A site that puts exposed hydrocarbon beside charged groups poses a chemical problem: a binder has to displace water from the greasy surface without leaving polar atoms buried and unpaired. This site, on phosphoglycerate mutase from Exiguobacterium, combined a leucine-rich helix with nearby aromatic rings and arginines.

Target sequence: MKQIGLVRHHRVTEGYPTKGWISAADIEAWIERYDVSTIDVQPVELGNIDWTICYASSMPRAVQTAESVYGKDIIVTDLLREVPFPTIRSRIRLPFLAWALIGRLVAPFSKRIQAEIKDANERIAVLLNQLTFEQQEHERVLLVGHGGMMILMRTALKKRGYVGPRFGHPRNGMLYLFEKREG

Starting minibinder, 92 residues long: MSKKEKKIAAFLKSFLINMYGYLLVVKKKFPNDKKLDKKIEKFAKAIIKTDTDDFKSSDFLDAFNPSDISYETFDAIVSLFMEPFTPKEFLQ

Modelled complex:
Amino acid sequence: MKQIGLVRHHRVTEGYPTKGWISAADIEAWIERYDVSTIDVQPVELGNIDWTICYASSMPRAVQTAESVYGKDIIVTDLLREVPFPTIRSRIRLPFLAWALIGRLVAPFSKRIQAEIKDANERIAVLLNQLTFEQQEHERVLLVGHGGMMILMRTALKKRGYVGPRFGHPRNGMLYLFEKREG
Amino acid sequence: MSKKEKKIAAFLKSFLINMYGYLLVVKKKFPNDKKLDKKIEKFAKAIIKTDTDDFKSSDFLDAFNPSDISYETFDAIVSLFMEPFTPKEFLQ
Repeated sequence: MKQIGLVRHHRVTEGYPTKGWISAADIEAWIERYDVSTIDVQPVELGNIDWTICYASSMPRAVQTAESVYGKDIIVTDLLREVPFPTIRSRIRLPFLAWALIGRLVAPFSKRIQAEIKDANERIAVLLNQLTFEQQEHERVLLVGHGGMMILMRTALKKRGYVGPRFGHPRNGMLYLFEKREG
Repeated sequence: MSKKEKKIAAFLKSFLINMYGYLLVVKKKFPNDKKLDKKIEKFAKAIIKTDTDDFKSSDFLDAFNPSDISYETFDAIVSLFMEPFTPKEFLQ
């Protein structure tokens, strides 16, 4: 039985920008604060599984989460880093969710956003191919990362024969277990 | 309302309508989420108000303001906007 556990980093102390009319520059500043902010550590149920290896995204919130939940050495990798928030350069001011909406609606027409998604899928393929190659040594792998990457990872794992939970959005600090029977 | 104010209201209305439509698609993925239901209703009310003399920019801010929803509901909305799947699922 091959097992891959996905865990989204804990909630970040910075949180979301919730007030008023904000500019694209304000969003970029928020991203910088968010990326270096601390996390709210909580207990994480790891399914009573002896995870033999743990990979964490290189982003501080994921590293800190992995360090808090996996009591052994972790492997830090840029392969698991999050899909960037889609920002648009403009002096217009809008509420945060309106900016998020614009990013989502522009995505199918944005070569930059499409390239970021392609890059993310390529990084996932590299990681999963590496894990498959090493499968005899590490049958139970914990991956600590981010919501956007986990949605892409769910799709990639299903294509590789893993069975796991449906999730519309991954919750912070929760284990999502994917399993594949050995041939 | 002045001609300028009517143009601004129409611009803001288009954002409200697009968000409302997007949230209805999101609702299909989360049919039992009462927080999402309340947010959808708030957008519908704001849209109707754009056609009246009572519409203010604060009505737009209130519709988009997450203060009346939990972190989990707000995070779910943001996560779905950041979802890297093809937009066809959300545009159809």

All structures were computed, and each swap's effect was inferred from the predicted interface rather than measured. Every variant was built on the running best, initially the starting design, and compared with it.

## Variant 1: L12Y, Y22L, F64I

Predicted binding after L12Y, Y22L and F64I deteriorated. On the binder's first helix, Tyr12 reached target Trp21, but Leu22 only grazed target Arg104, against which the tyrosine had rested. On the third helix, Ile64 kept target Pro95 and Leu97 and lost Ala98. The salt bridge from binder Glu83 to target Arg154 also disappeared. Smaller side chains may have covered the target helix less well, though no single swap could be blamed.

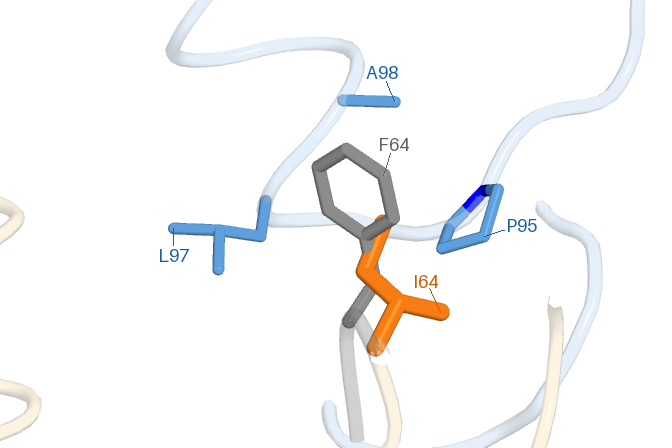
F64I beside target Pro95, Leu97 and Ala98, with the old side chain gray, the new one orange and target residues blue. Here and below, any dashes link polar atoms that lie close in one sampled model; the discussion ignores those that don't recur across predictions.

## Variant 2: Y22E, F60Y, F64R

With Y22E, F60Y and F64R, modelled binding worsened sharply. The binder could not be placed reliably, so its new contacts were unknown. Previously, its Phe60 and Phe64 had together covered target Trp21, Pro95, Leu97 and Ala98. A hydroxyl and a charge probably suited that nonpolar patch poorly, while Y22E removed the ring beside target Arg104.

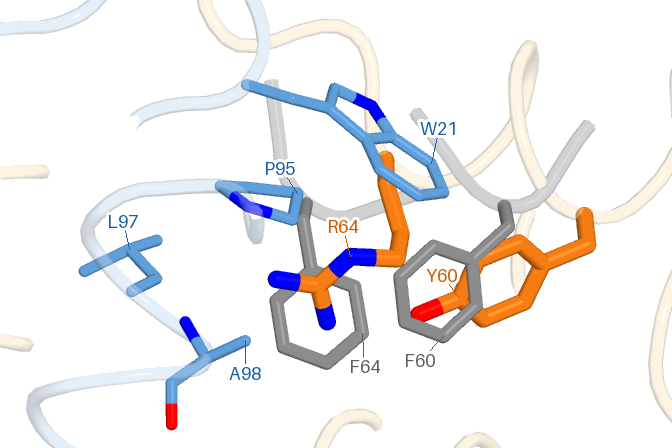
F64R and F60Y with target Trp21, Pro95, Leu97 and Ala98.

## Variant 3: M19F, F81D, F85D

Together, M19F, F81D and F85D were predicted to be unfavorable for binding. Binder Phe19 added target Leu97 to the methionine's contact with Leu101, but Asp81, on the fourth helix, abandoned target Leu97, Ala100 and Leu101. Binder position 85 lost its backbone hydrogen bond to target Arg104, and the pose shifted. The cost of burying a carboxylate at position 81 was one plausible cause.

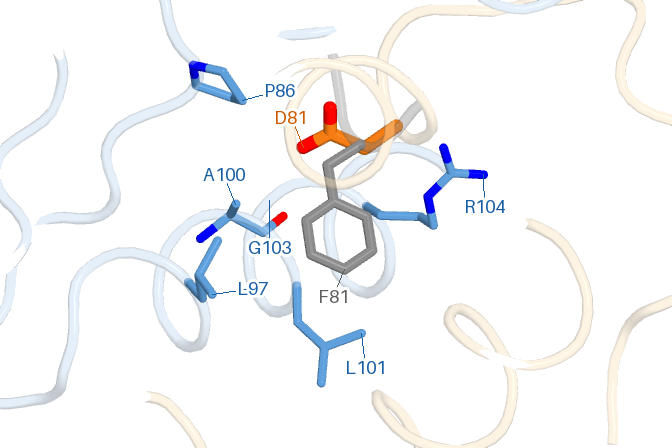
F81D with target Leu97, Ala100, Leu101 and Arg104.

## Variant 4: N65V

According to the model, N65V likely had no effect on binding. Asn65, in a binder loop, had only brushed target Thr18, and valine found no lasting partner. Binder Glu83 lost its salt bridge to target Arg154 without evident cost, suggesting that this pair mattered little. The start remained the running best.

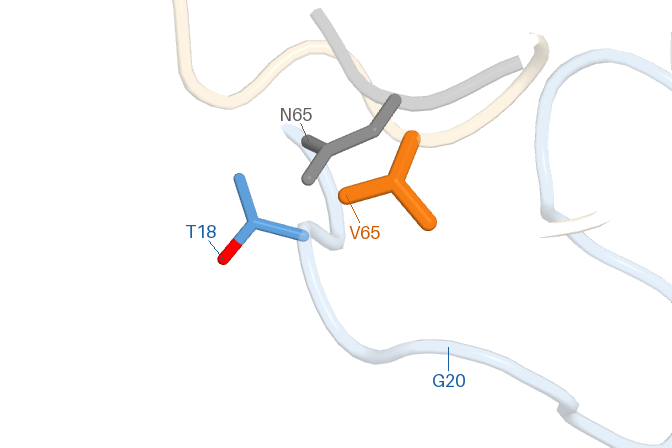
N65V near target Thr18 and Gly20.

## Variant 5: F15L

Predicted binding after F15L improved greatly. On the binder's first helix, Phe15 had lain against target Leu94, Ala98 and Ile102. Leucine settled against Leu101 and Ile102, and binder Phe64 now reached target Leu101 too. The smaller, branched side chain probably let neighboring hydrophobic groups fit together more closely around the target helix. F15L was carried forward into the new running best.

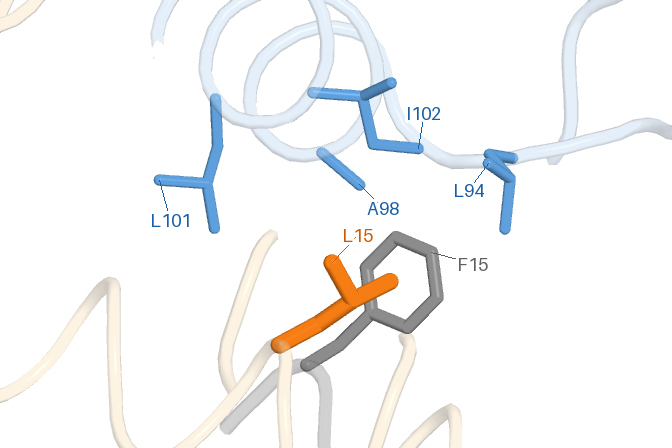
F15L among target Leu94, Ala98, Leu101 and Ile102.

## Variant 6: F81N

With F81N, computed binding worsened. In the running best, the binder's ring lay across target Ala100, Leu101 and Arg104, whereas asparagine made only glancing contacts. Even an uncharged polar replacement was therefore costly, which suggested that this position needed a broad nonpolar surface.

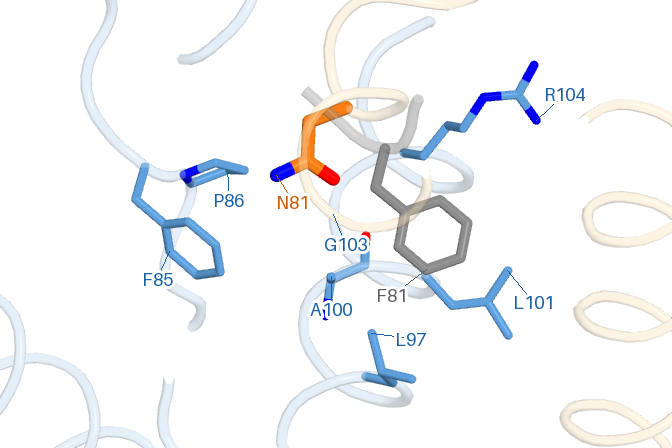
F81N with target Phe85, Pro86, Ala100, Leu101 and Arg104.

## Variant 7: D75P

D75P was predicted to be strongly unfavorable for binding. Asp75, on the binder's fourth helix, had formed a salt bridge with target Arg8 and had both hydrogen-bonded to and leaned on Tyr16. Proline touched target His169 instead, and binder Tyr71 and Val78 also lost Tyr16. Proline lacks both the carboxylate and a backbone NH, so lost pairing and a distorted helix may each have contributed.

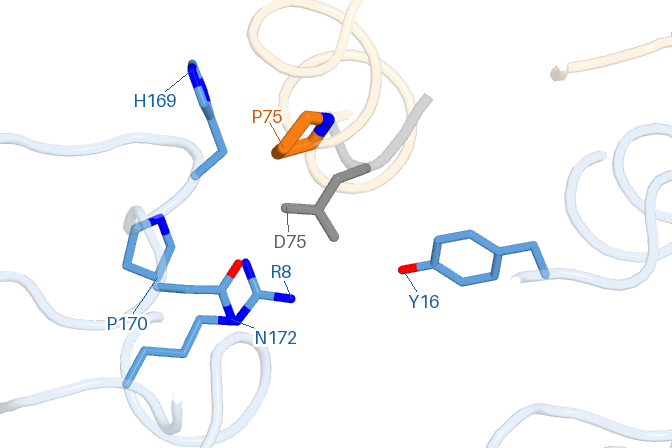
D75P with target Arg8, Tyr16 and His169.

## Variant 8: P66T, M82L, P84F

The model indicated that P66T, M82L and P84F likely left binding unchanged. The binder's loop residue Thr66 made a backbone-to-backbone hydrogen bond with target Thr18 and touched Leu97. Leu82 gave up the methionine's packing against target Phe85 and Pro86, while position 84 traded target Ile117 and Leu152 for Arg104. Gains and losses may have cancelled, and the swaps were not kept.

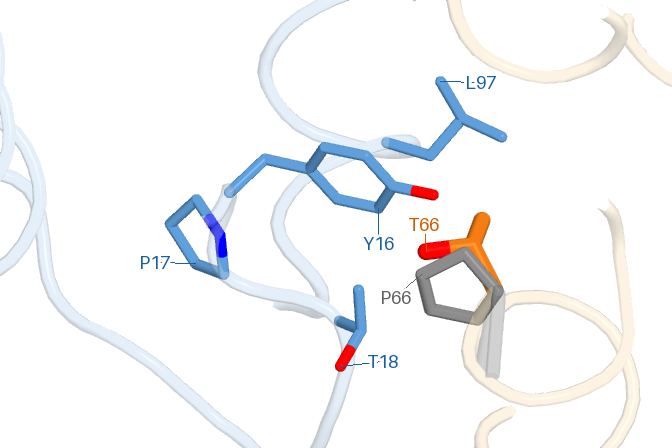
P66T beside target Tyr16, Pro17, Thr18 and Leu97.

## Variant 9: F30N, F81Y, E83K

Predicted binding after F30N, F81Y and E83K deteriorated severely. No trustworthy pose emerged, leaving only the old contacts as clues. Binder Phe30 had rested against target Arg171, Phe81 against the hydrophobic helix, and Glu83 against target Ile151. A buried hydroxyl at position 81 or a lysine near target Arg104 could have been costly, but neither was tested alone.

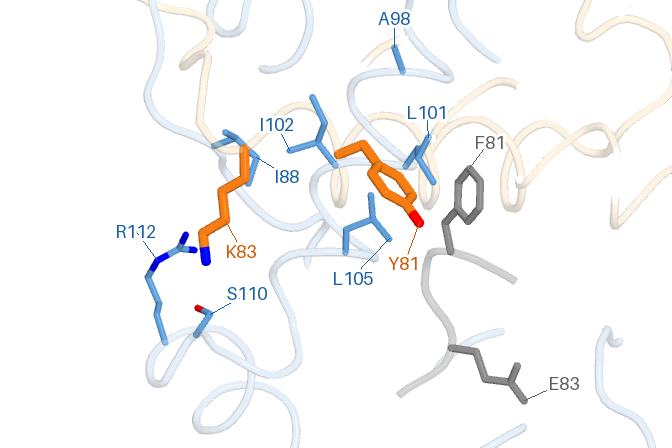
F81Y and E83K laid onto the earlier design's pose, with target Ile88, Leu101, Ile102, Leu105 and Arg112.

## Variant 10: S57F

With S57F, modelled binding held. Serine and phenylalanine both touched target Trp21 from the binder's third helix, but with the new ring present, binder Phe60 lost Trp21 and Leu61 lost target Gly20. The extra bulk seemed merely to redistribute packing, and Ser57 stayed.

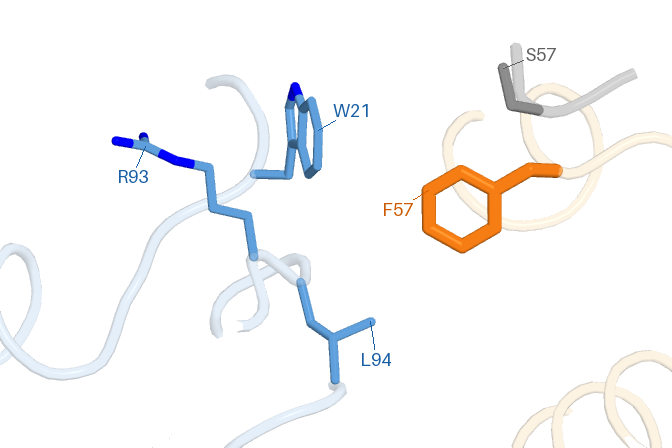
S57F beside target Trp21, Arg93 and Leu94.

## Variant 11: Y71P

Y71P was computed to be unfavorable for binding. Early in the binder's fourth helix, tyrosine had lain against target Arg11 and Tyr16 and hydrogen-bonded to Asn172. Proline kept none of this. A ring with a polar tip apparently suited this mixed surface, although proline's effect on the backbone could also have mattered.

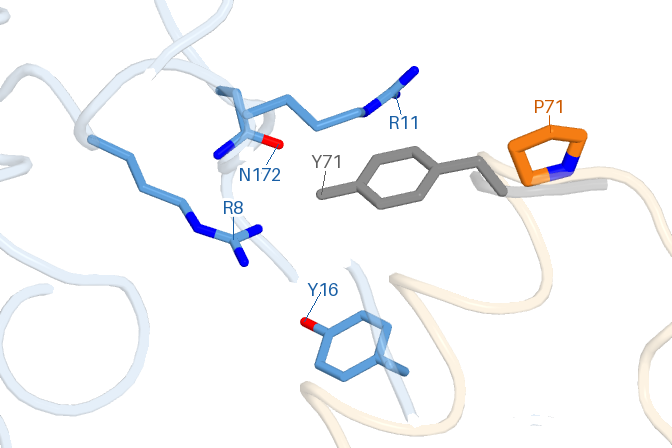
Y71P with target Arg8, Arg11, Tyr16 and Asn172.

## Variant 12: L15P, M19L, V78E

By the model's account, L15P, M19L and V78E likely diminished binding greatly. Binder Pro15 lost target Ile102 and scarcely reached Leu101, while Leu19 kept only target Leu97. Glu78 replaced valine's packing against target Tyr16 with a charge loosely placed among aromatic rings. A disrupted first helix and an unpaired carboxylate were both plausible causes.

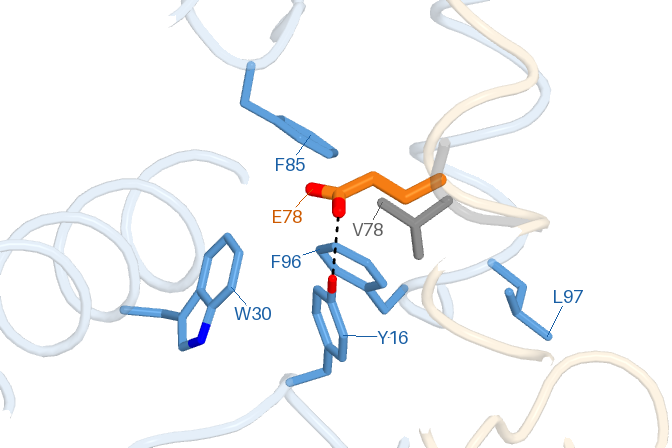
V78E among target Tyr16, Trp30, Phe85 and Phe96.

## Variant 13: Y22W, V78M, T86D

Predicted binding after Y22W, V78M and T86D remained comparable. Binder position 22 moved from target Leu101 to Arg104, and position 78 from target Tyr16 to Phe85, Phe96 and Ala100. Asp86 lost the threonine's hydrogen bond to target Arg104. The aromatic pocket seemed to have room for a longer nonpolar side chain, but the set brought no net gain and was dropped.

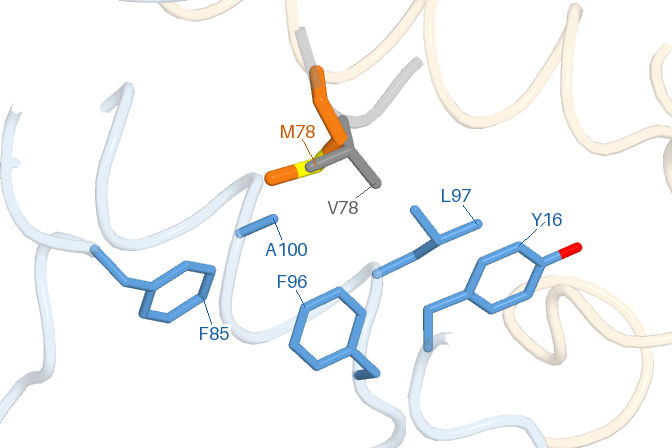
V78M among target Tyr16, Phe85, Phe96 and Ala100.

## Variant 14: E72D, M82Q, E83R

With E72D, M82Q and E83R, computed binding held. Binder position 72 stayed peripheral, and Gln82 touched target Gly148 in place of Phe85 and Pro86. Arg83 retained the backbone hydrogen bond to target Arg104 and the packing against Ile151, despite nearing the like charge of Arg154. Neither contact required an acid, which may explain why the charge reversal was tolerated here. The running best was unchanged.

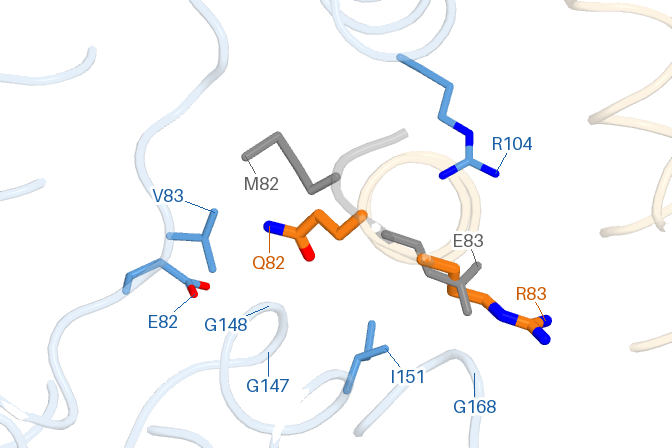
M82Q and E83R with target Arg104, Gly148 and Ile151.

## Variant 15: D75I, F81A, T86S

The combination of D75I, F81A and T86S was predicted to be highly unfavorable for binding. Binder Ile75 still touched target Tyr16 but could neither hydrogen-bond to it nor pair with Arg8. Ala81 reached only target Ala100, and Ser86 lost the hydrogen bond to target Arg104. Given the earlier single swaps, positions 75 and 81 were the likeliest sources of the loss.

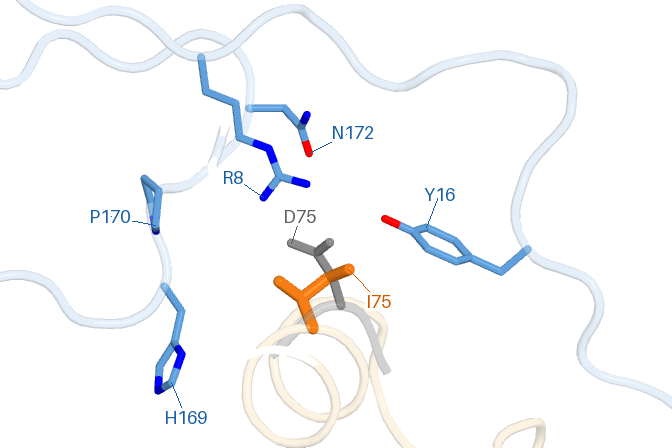
D75I with target Arg8, Tyr16 and His169.

## Variant 16: F11L, L15F, F64N

In the model, F11L, L15F and F64N likely diminished binding by a wide margin. Binder Phe11 had hardly engaged the target. Restored Phe15 touched target Ala98 instead of Leu101 and Ile102, and Asn64 kept target Pro95 while losing Leu97, Ala98 and Leu101. Undoing F15L and removing the neighboring ring probably weakened the same hydrophobic cluster.

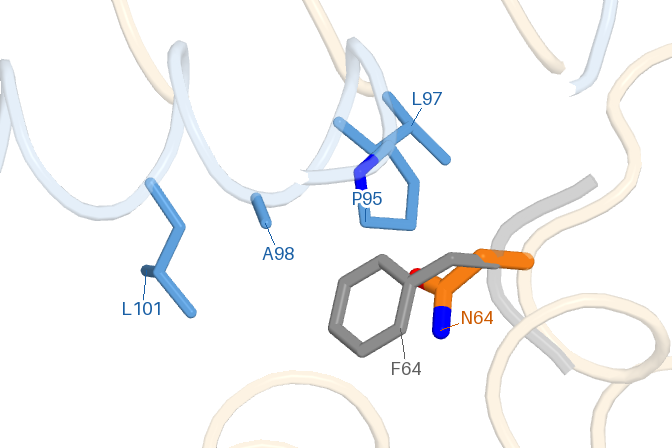
F64N with target Pro95, Leu97, Ala98 and Leu101.

## Variant 17: A76E

Predicted binding after A76E deteriorated. Alanine and glutamate both lay against target His169 from the binder's fourth helix, so the contacts did not explain the result. The new acid gained no salt bridge, despite the target's nearby basic residues.

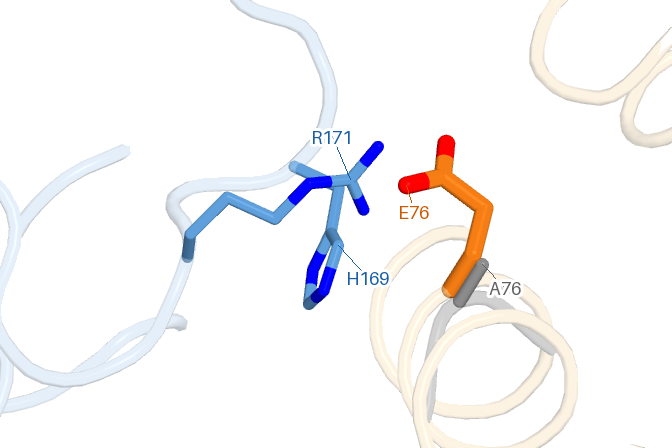
A76E beside target His169 and Arg171.

## Variant 18: L12Y, F74Q, F85S

With L12Y, F74Q and F85S, modelled binding improved. Binder Tyr12 met target Trp21, where leucine had lacked a steady partner. Gln74 kept target Tyr16 but released Phe96 and Leu97, and Ser85 lost the backbone hydrogen bond to target Arg104. Elsewhere, binder Phe60 gained target Leu94, and Pro66 gained target Leu97.

The new aromatic contact may have helped, but it had also appeared in variant 1, which fared worse, and no swap here was isolated. All three were carried forward.

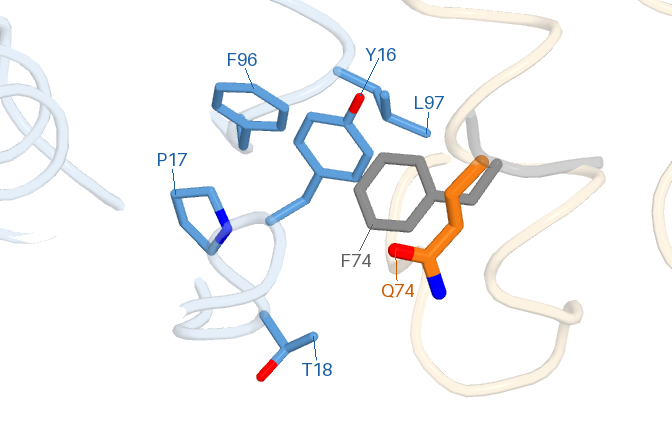
F74Q with target Tyr16, Phe96 and Leu97.

## The overall best

The best design was variant 18, which carried L12Y, F15L, F74Q and F85S and was predicted to bind far better than the start.

Final sequence: MSKKEKKIAAFYKSLLINMYGYLLVVKKKFPNDKKLDKKIEKFAKAIIKTDTDDFKSSDFLDAFNPSDISYETQDAIVSLFMEPSTPKEFLQ

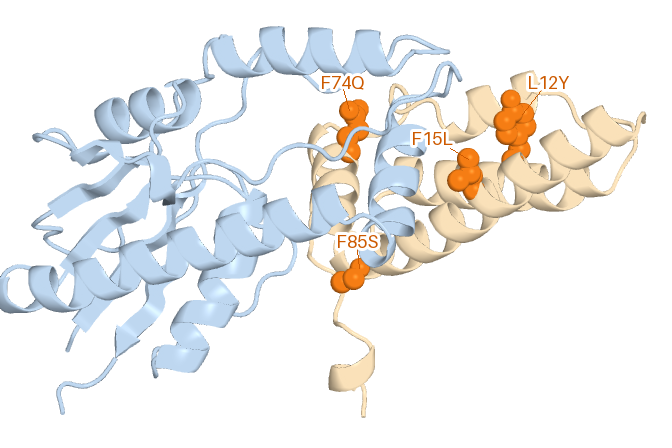
The whole final complex, with the target pale blue, the binder pale orange and side chains that differ from the start as orange spheres.

## What the predictions favored

Around target residues Pro95 to Ile102, the predictions favored a closely fitted nonpolar surface. Single swaps supported leucine over phenylalanine at binder position 15, and phenylalanine over asparagine at 81. Evidence for keeping binder Phe60 and Phe64, a nonpolar residue at 78, and Tyr12 against target Trp21 came from combined swaps and was less certain.

At the polar part of the site, they favored specific partners on the binder's fourth helix: Asp75 for target Arg8 and Tyr16, Tyr71 for target Arg11, Tyr16 and Asn172, and alanine over glutamate at 76 beside target His169. Binder positions 57, 65, 72 and 82 appeared more forgiving. The predictions argued against prolines in the contacting helices, against losing the acid at 75, and against charged or small polar residues in place of the rings at 64 and 81.